# Designing a minibinder against a Shewanella DUF427 protein

The target is a DUF427 domain-containing protein from uncultured Shewanella sp.

Target sequence: MSELTQHYADIKPSSQHVQFMLDGVIVANSHQALILKEVSPKGEFPPVWYIPVGDIIGTYLDKTNLHTFCPIKGEASYYSMNVNGTVYDNIVWYYSDPLPPVAAIKGYVSFDLSRVSHSIIS

Starting binder: GISVEEFFDLLKENEEEIVEFLAEDGNIQEFAYKVYQALLEIAKESGEEGLTEEEEEEFMNFMERVYIKYYEKKGLPKEVVVFKRDGR

Here is the predicted structure of the unmutated complex.
Amino acid sequence: MSELTQHYADIKPSSQHVQFMLDGVIVANSHQALILKEVSPKGEFPPVWYIPVGDIIGTYLDKTNLHTFCPIKGEASYYSMNVNGTVYDNIVWYYSDPLPPVAAIKGYVSFDLSRVSHSIIS
Amino acid sequence: GISVEEFFDLLKENEEEIVEFLAEDGNIQEFAYKVYQALLEIAKESGEEGLTEEEEEEFMNFMERVYIKYYEKKGLPKEVVVFKRDGR
């Protein structure tokens, strides 16, 4: 029986300070980020930041009814953010019950980086 | 040896039975994971590097139908489930 899968994710903690900004507002700061690297038979995907949900600043989040599915992570749920009166739909996702190979991201969120910017703070 | 196409045919032929099992005693996420890994292994045994885009889409479409029927059998409020990857 094979112990290795052909499509998987590696998760590593980062000691870097990462900051997320939306519409000129800092919406998250974290020193406890995880970096998820997804690997398939056809290659590696760009790394994805996951941060503890508690490192999101303020009460900007509203859970939405959107759910998506990843065959190796499970079912994702989404938040919208209200920043300066503007609602950004489905801009944050998380896995409330991640599949065992990615169990470490439970309690973490990731951002739609086409809309949210980020910086490594040195 | 079974082909990826034959495996999909078996899944589709047994879709109602699968949904009934999942609604009673199953874990739909674990089912999806195991089916996906099985598809990858079948493809590898046929000399392929993973699934084609068409095969990936077929898997995702199958799971979408299963999720919808699962929610219907559970009597749960309908959720919007879009079978695409998150922001990767």
């Amino acid at each position: 029986m094979s112990e290795l899968t052909q499509h998987y994710a590696d998760i590593k903690p980062s000691s870097q300070h990462v900051q997320f900004m939306l519409d000129g507002v800092i919406v998250a700061n974290s020193h406890q980020a995880l970096i998820l690297k997804e690997v398939s038979p056809k290659g590696e995907f760009p790394p994805v930041w996951y941060i503890p949900v508690g490192d999101i600043i303020g009460t900007y989040l509203d859970k939405t009814n959107l759910h998506t599915f990843c065959p190796i992570k499970g079912e994702a749920s989404y938040y919208s953010m209200n920043v300066n009166g503007t609602v950004y739909d489905n801009i944050v996702w998380y896995y409330s019950d991640p599949l065992p190979p990615v169990a470490a991201i439970k309690g973490y969120v990731s951002f739609d980086l086409s809309r949210v910017s980020h910086s490594i703070i040195s | 040896g079974i082909s990826v196409e034959e495996f999909f045919d078996l899944l589709k032929e047994n879709e109602e039975e699968i949904v009934e099992f999942l609604a009673e005693d199953g874990n739909i996420q674990e089912f999806a994971y195991k089916v996906y890994q099985a598809l990858l292994e079948i493809a590898k045994e046929s000399g392929e590097e993973g699934l084609t885009e068409e095969e990936e889409e077929e898997f995702m479409n199958f799971m979408e139908r299963v999720y919808i029927k699962y929610y219907e059998k559970k009597g749960l409020p309908k959720e919007v489930v879009v079978f695409k990857r998150d922001g990767r």

All structures and binding outcomes here are predicted, not measured.

## Candidate 1

What happens on changing the binder's glutamate 49 to leucine and valine 80 to asparagine?

Result: Predicted binding is weaker, so the starting design stays. Val80, on the binder's strand, forms backbone hydrogen bonds with target Asn65 and His67; Asn80 keeps only the His67 bond, perhaps because asparagine suits strands poorly. Loop position 49 remains peripheral, and the pose shifts.

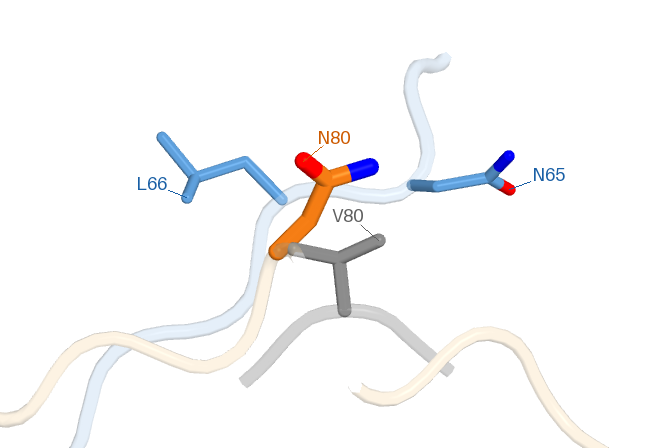
Valine 80 (gray) to asparagine (orange), with target Asn65 and Leu66 (blue). Dashes in these pictures mark polar contacts in a single prediction; the discussion ignores those that don't recur across predictions.

## Candidate 2

What about binder glutamine 37 to leucine with aspartate 86 to threonine?

Result: This pair is predicted to bind more tightly and becomes the best design so far. Leu37, in helix 2, only grazes target Thr5, where glutamine packed. Thr86 gives up the loop aspartate's hydrogen bonds to target Tyr50, Trp93 and Tyr95 and its salt bridge to Lys73. Binder Met60 gains target Pro71, but the contacts do not readily explain the improvement.

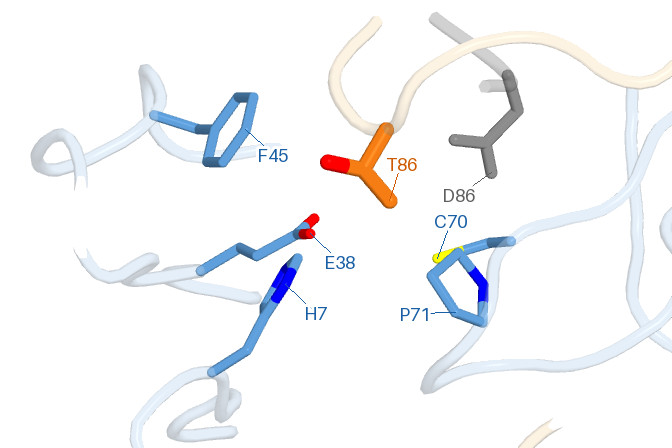
Aspartate 86 to threonine, the old binder laid onto the new pose, with target His7, Glu38, Phe45, Cys70 and Pro71.

## Candidate 3

How does the binder fare with tyrosine 36 to isoleucine and glutamate 79 to threonine?

Result: It is predicted to bind much more weakly. Tyr36, in helix 2, hydrogen-bonds to target His7 and packs against His7, Pro71 and Ile72; the shorter isoleucine reaches only Pro71. Thr79 also loses glutamate's hydrogen bond to target His67, so either replacement could contribute.

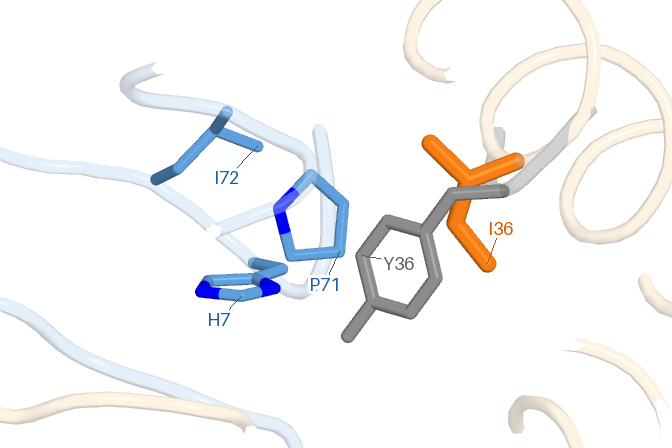
Tyrosine 36 to isoleucine, with target His7, Pro71 and Ile72.

## Candidate 4

What follows from binder glutamate 41 to arginine and leucine 51 to methionine?

Result: Predicted binding is about the same, and neither is kept. Arg41, in helix 2, reaches target Glu3, while Met51 loses the loop's backbone hydrogen bond to target Lys42. These changes may be minor, or may cancel.

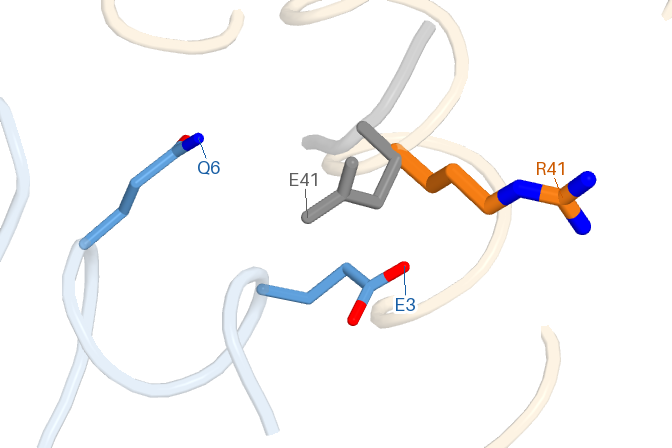
Glutamate 41 to arginine, with target Glu3 and Gln6.

## Candidate 5

Suppose the binder changes leucine 40 to arginine and tyrosine 67 to glycine?

Result: Much weaker binding is predicted. Arg40 still lies against target Gln6 but lacks leucine's backbone hydrogen bond to it. Gly67 removes the ring that met target Phe69, and glycine's flexibility may also loosen helix 3.

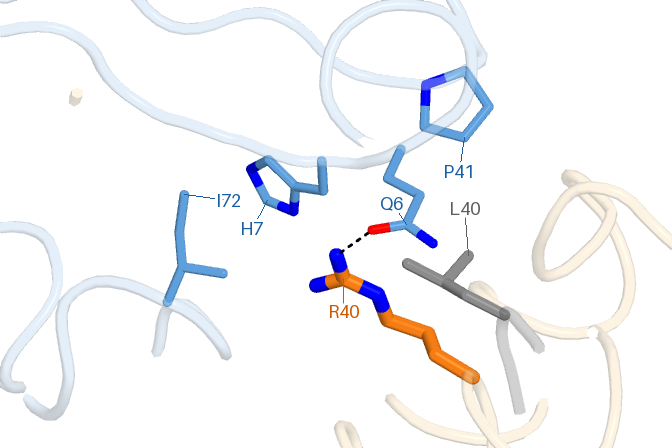
Leucine 40 to arginine, with target Gln6, His7, Pro41 and Ile72.

## Candidate 6

What does binder phenylalanine 83 to asparagine do alone?

Result: Predicted binding hardly changes, and Phe83 stays. The loop's contact with target Phe69 disappears and the pose shifts, with binder Glu53 and Glu56 picking up target Lys42 and His7. This ring appears dispensable, possibly because the new contacts compensate.

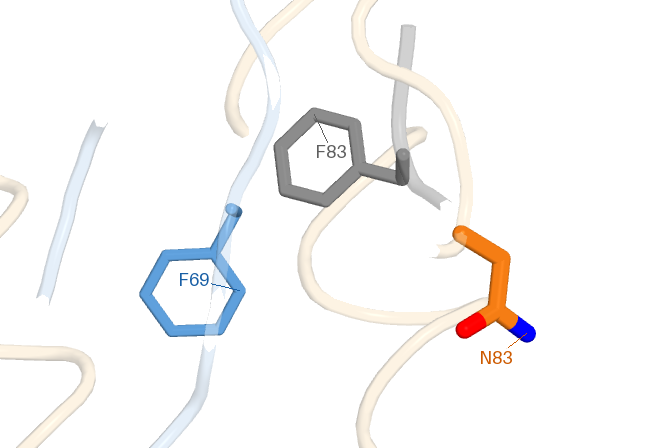
Phenylalanine 83 to asparagine, with target Phe69.

## Candidate 7

How do binder glutamine 29 to lysine and tyrosine 36 to arginine work together?

Result: The candidate is predicted to bind far more weakly, with no reliable placement on the target. Gln29, in helix 2, had packed against target Gly74 and Leu99 and hydrogen-bonded to the backbone of Glu75 and Asp97. Long, positive side chains probably substitute poorly for that amide and for Tyr36's ring, though their effects cannot be separated.

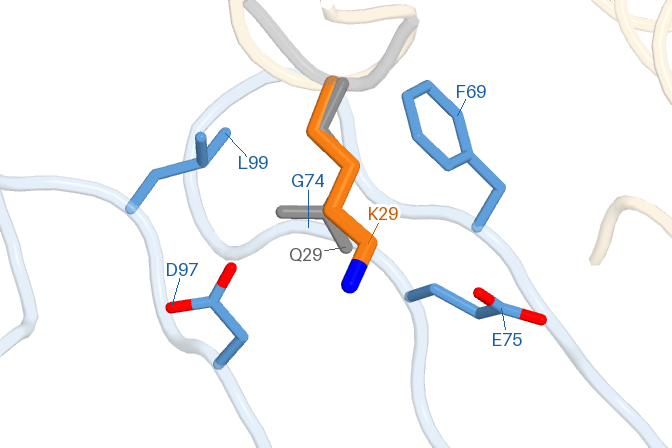
Glutamine 29 to lysine, with target Phe69, Gly74, Glu75, Asp97 and Leu99.

## Candidate 8

What about binder glutamine 29 to threonine with leucine 37 to histidine?

Result: This design is predicted to bind more weakly. Thr29 touches target Phe69 and Gly74 but makes neither of glutamine's hydrogen bonds, probably being too short. His37 gains target His7, while neighbouring binder Tyr36 loses target Ile72.

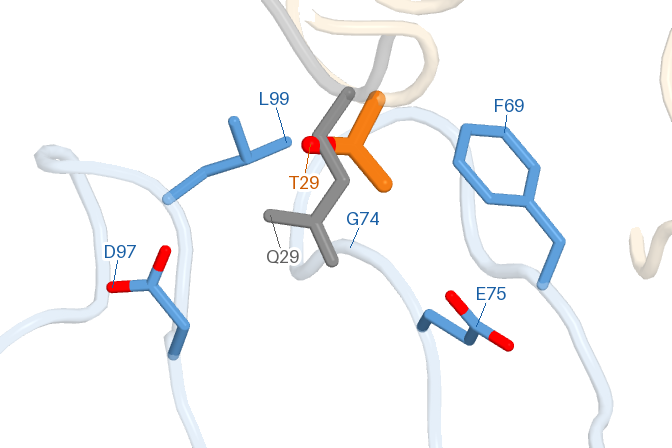
Glutamine 29 to threonine, with target Phe69, Gly74, Glu75, Asp97 and Leu99.

## Candidate 9

What comes of binder alanine 32 to aspartate and leucine 40 to valine?

Result: Predicted binding is far weaker, and no dependable complex emerges. Ala32 sat against target Phe69, where a charge would plausibly be costly to bury. Valine also suits helices less well than leucine, which had contacted target Gln6.

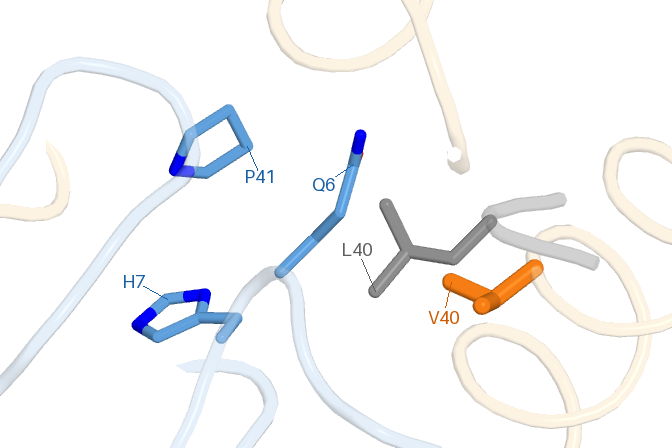
Leucine 40 to valine, with target Gln6, His7 and Pro41.

## Candidate 10

How does the binder respond to tyrosine 36 to valine and glutamate 41 to tyrosine?

Result: It is predicted to bind much more weakly. Like isoleucine, Val36 keeps target Pro71 but loses His7 and Ile72. Tyr41 finds no lasting partner, and the pose shifts, so a ring at this position does not appear to make up for the one removed.

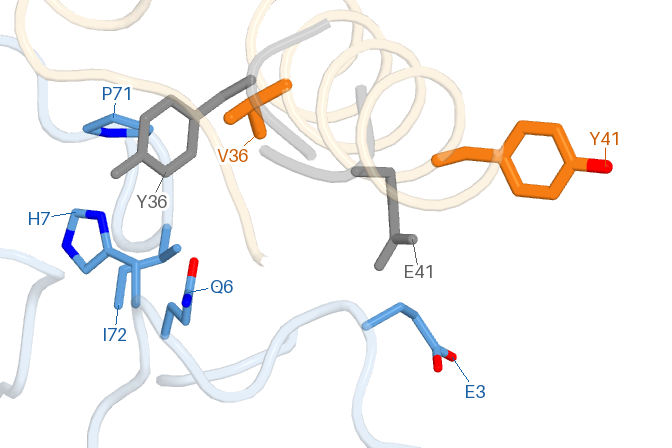
Tyrosine 36 to valine and glutamate 41 to tyrosine, with target Glu3, Gln6, His7, Pro71 and Ile72.

## Candidate 11

Suppose the binder changes glutamate 30 to tyrosine and valine 80 to isoleucine?

Result: Tighter binding is predicted, and both replacements are carried forward. Glu30, in helix 2, only brushed target Leu99, whereas tyrosine packs against Leu99 and Pro100. Ile80 preserves both backbone hydrogen bonds and adds packing against target Asn65 and Leu66. Either added nonpolar surface could help.

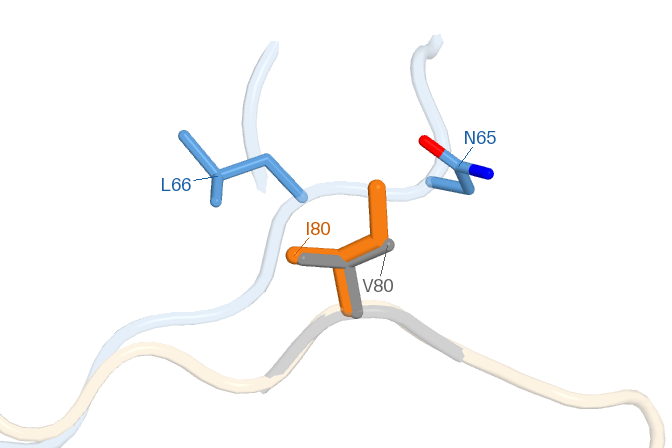
Valine 80 to isoleucine, with target Asn65 and Leu66.

## Candidate 12

What follows from binder glutamine 29 to glutamate and leucine 40 to serine?

Result: The pair is predicted to bind far more weakly than the best design so far. Glutamate's charged side chain cannot donate glutamine's hydrogen bonds, and it sits near target Glu75, which likely repels it. Ser40 loses target Gln6, and in the shifted pose binder Tyr30 leaves target Leu99 and Pro100.

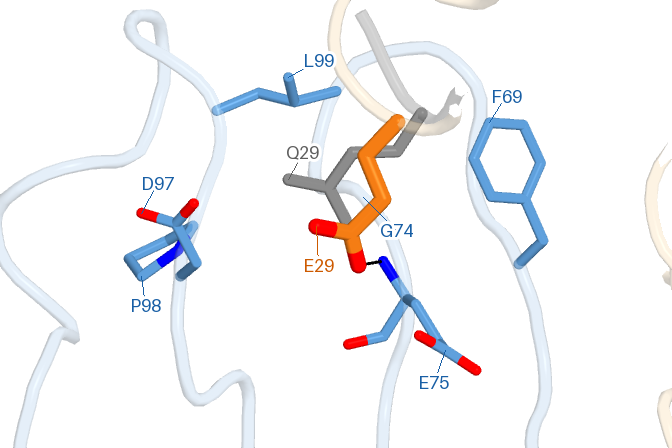
Glutamine 29 to glutamate, with target Phe69, Gly74, Glu75, Asp97, Pro98 and Leu99.

## Candidate 13

What about binder tyrosine 33 to phenylalanine with methionine 60 to phenylalanine?

Result: Predicted binding is essentially unchanged, and neither is adopted. Phe33 retains tyrosine's packing against target Ile72, Leu99 and Pro101, suggesting that the hydroxyl is unnecessary. Phe60, in helix 3, covers target Phe69 as methionine did and also touches Pro71.

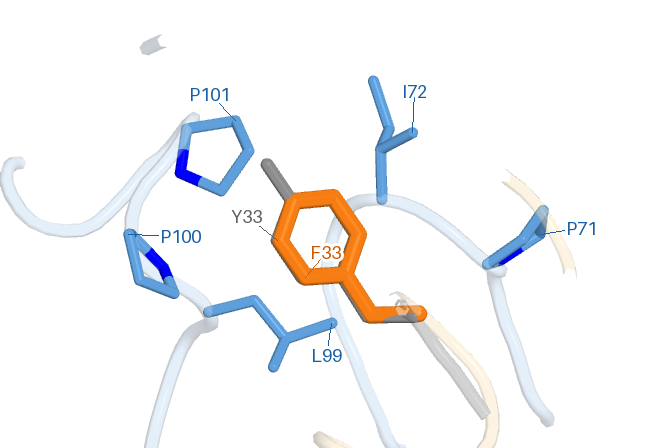
Tyrosine 33 to phenylalanine, with target Pro71, Ile72, Leu99, Pro100 and Pro101.

## Candidate 14

How does the binder fare with tyrosine 36 to arginine and isoleucine 80 to lysine?

Result: It is predicted to bind much more weakly. Arg36 keeps only target Pro71, so length alone seems unable to replace the ring. Lys80 still packs against target Asn65 and Leu66 but, like asparagine, loses the backbone bond to Asn65.

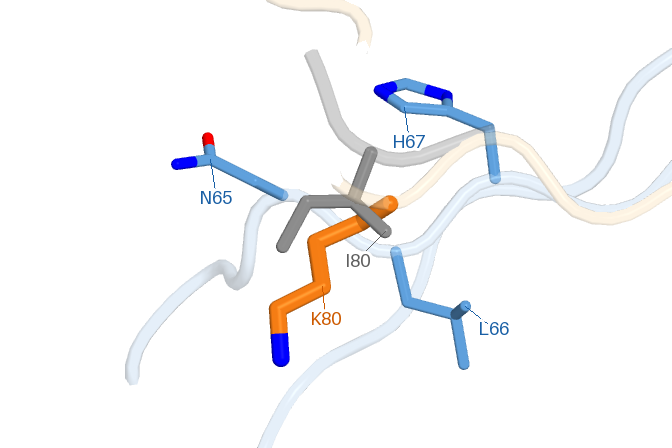
Isoleucine 80 to lysine, with target Asn65, Leu66 and His67.

## Candidate 15

What does binder tyrosine 30 to valine do alone?

Result: Predicted binding stays about level, and Tyr30 remains. Valine loses target Pro100 and only skims Leu99, so the ring's packing seems to add little. Candidate 11's gain may therefore owe more to Ile80, or to removing Glu30.

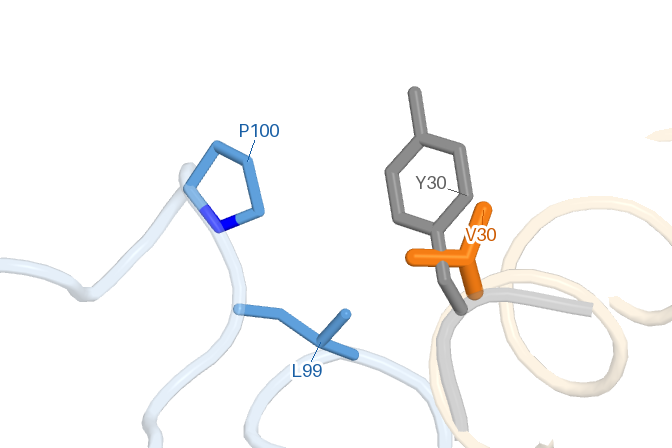
Tyrosine 30 to valine, with target Leu99 and Pro100.

## Candidate 16

What happens with binder glutamate 79 to lysine?

Result: This candidate is predicted to bind more tightly and becomes the best design so far. Lys79, just before the strand, still packs against target His67 and trades the hydrogen bond there for a salt bridge with target Glu75. That charge pairing probably explains the gain, which comes although binder Ile80 loses its backbone bond to target Asn65.

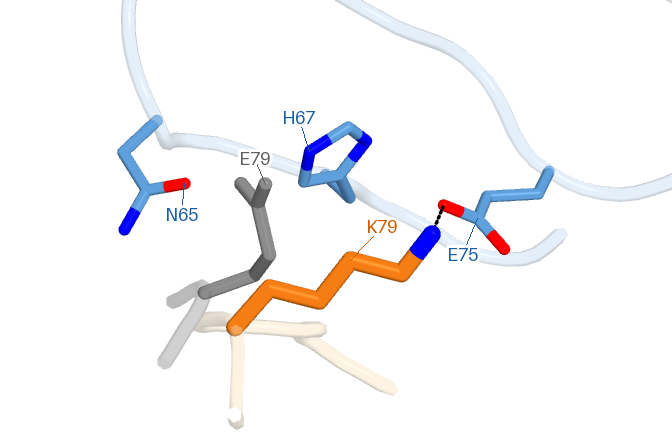
Glutamate 79 to lysine, with target Asn65, His67 and Glu75.

## Candidate 17

What comes of binder tyrosine 36 to proline and tyrosine 67 to phenylalanine?

Result: Far weaker binding is predicted, with no trustworthy pose. Proline removes the ring that met target His7, Pro71 and Ile72, and probably disrupts helix 2. Phe67 retains a ring that could meet target Phe69, making it the less likely cause, though it is not tested alone.

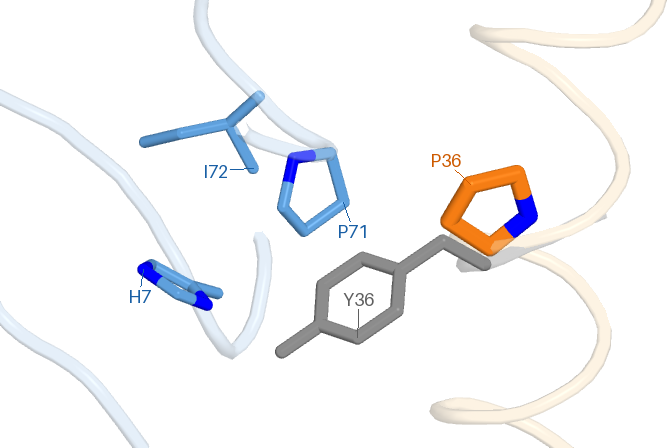
Tyrosine 36 to proline, the variant laid onto the earlier design's pose, with target His7, Pro71 and Ile72.

## The overall best design

Candidate 16 is the overall best, carrying Tyr30, Leu37, Lys79, Ile80 and Thr86. It is predicted to bind much more tightly than the starting design, with a confidently modelled interface.

Final sequence: GISVEEFFDLLKENEEEIVEFLAEDGNIQYFAYKVYLALLEIAKESGEEGLTEEEEEEFMNFMERVYIKYYEKKGLPKKIVVFKRTGR

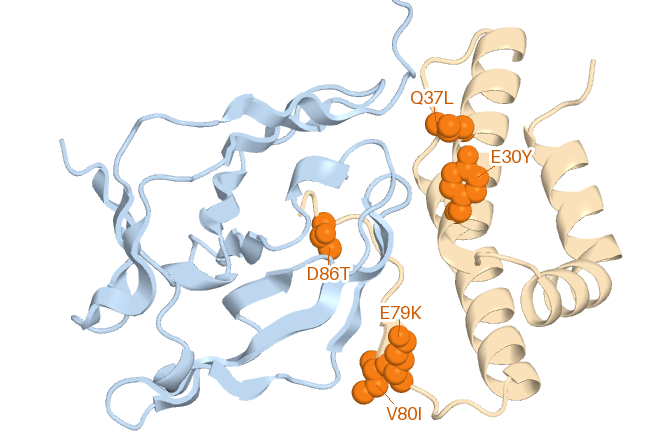
The final complex, target pale blue and binder pale orange, with side chains that differ from the start as orange spheres.

## What this target wants from a binder

The predictions favor an interface carried by helix 2. Binder Tyr36 spans target His7, Pro71 and Ile72, Gln29 offers a neutral amide to the target's backbone, and Leu40 meets target Gln6. Every candidate replacing one of these is predicted to bind more weakly, though always alongside another replacement. Either aromatic ring tried at binder position 33 suits target Ile72, Leu99 and Pro101.

Around target Phe69, the predictions favor small Ala32 and hydrophobic side chains at binder positions 60 and 67. Along the target's strand, they favor backbone pairing, a branched hydrophobic residue at binder position 80, and lysine at 79 facing target Glu75. The binder's rings at 30 and 83 and its aspartate at 86 appear optional.

The predictions argue against charge at binder positions 29 and 32, losing the ring at 36, polar residues at 80, and glycine or proline within the contacting helices.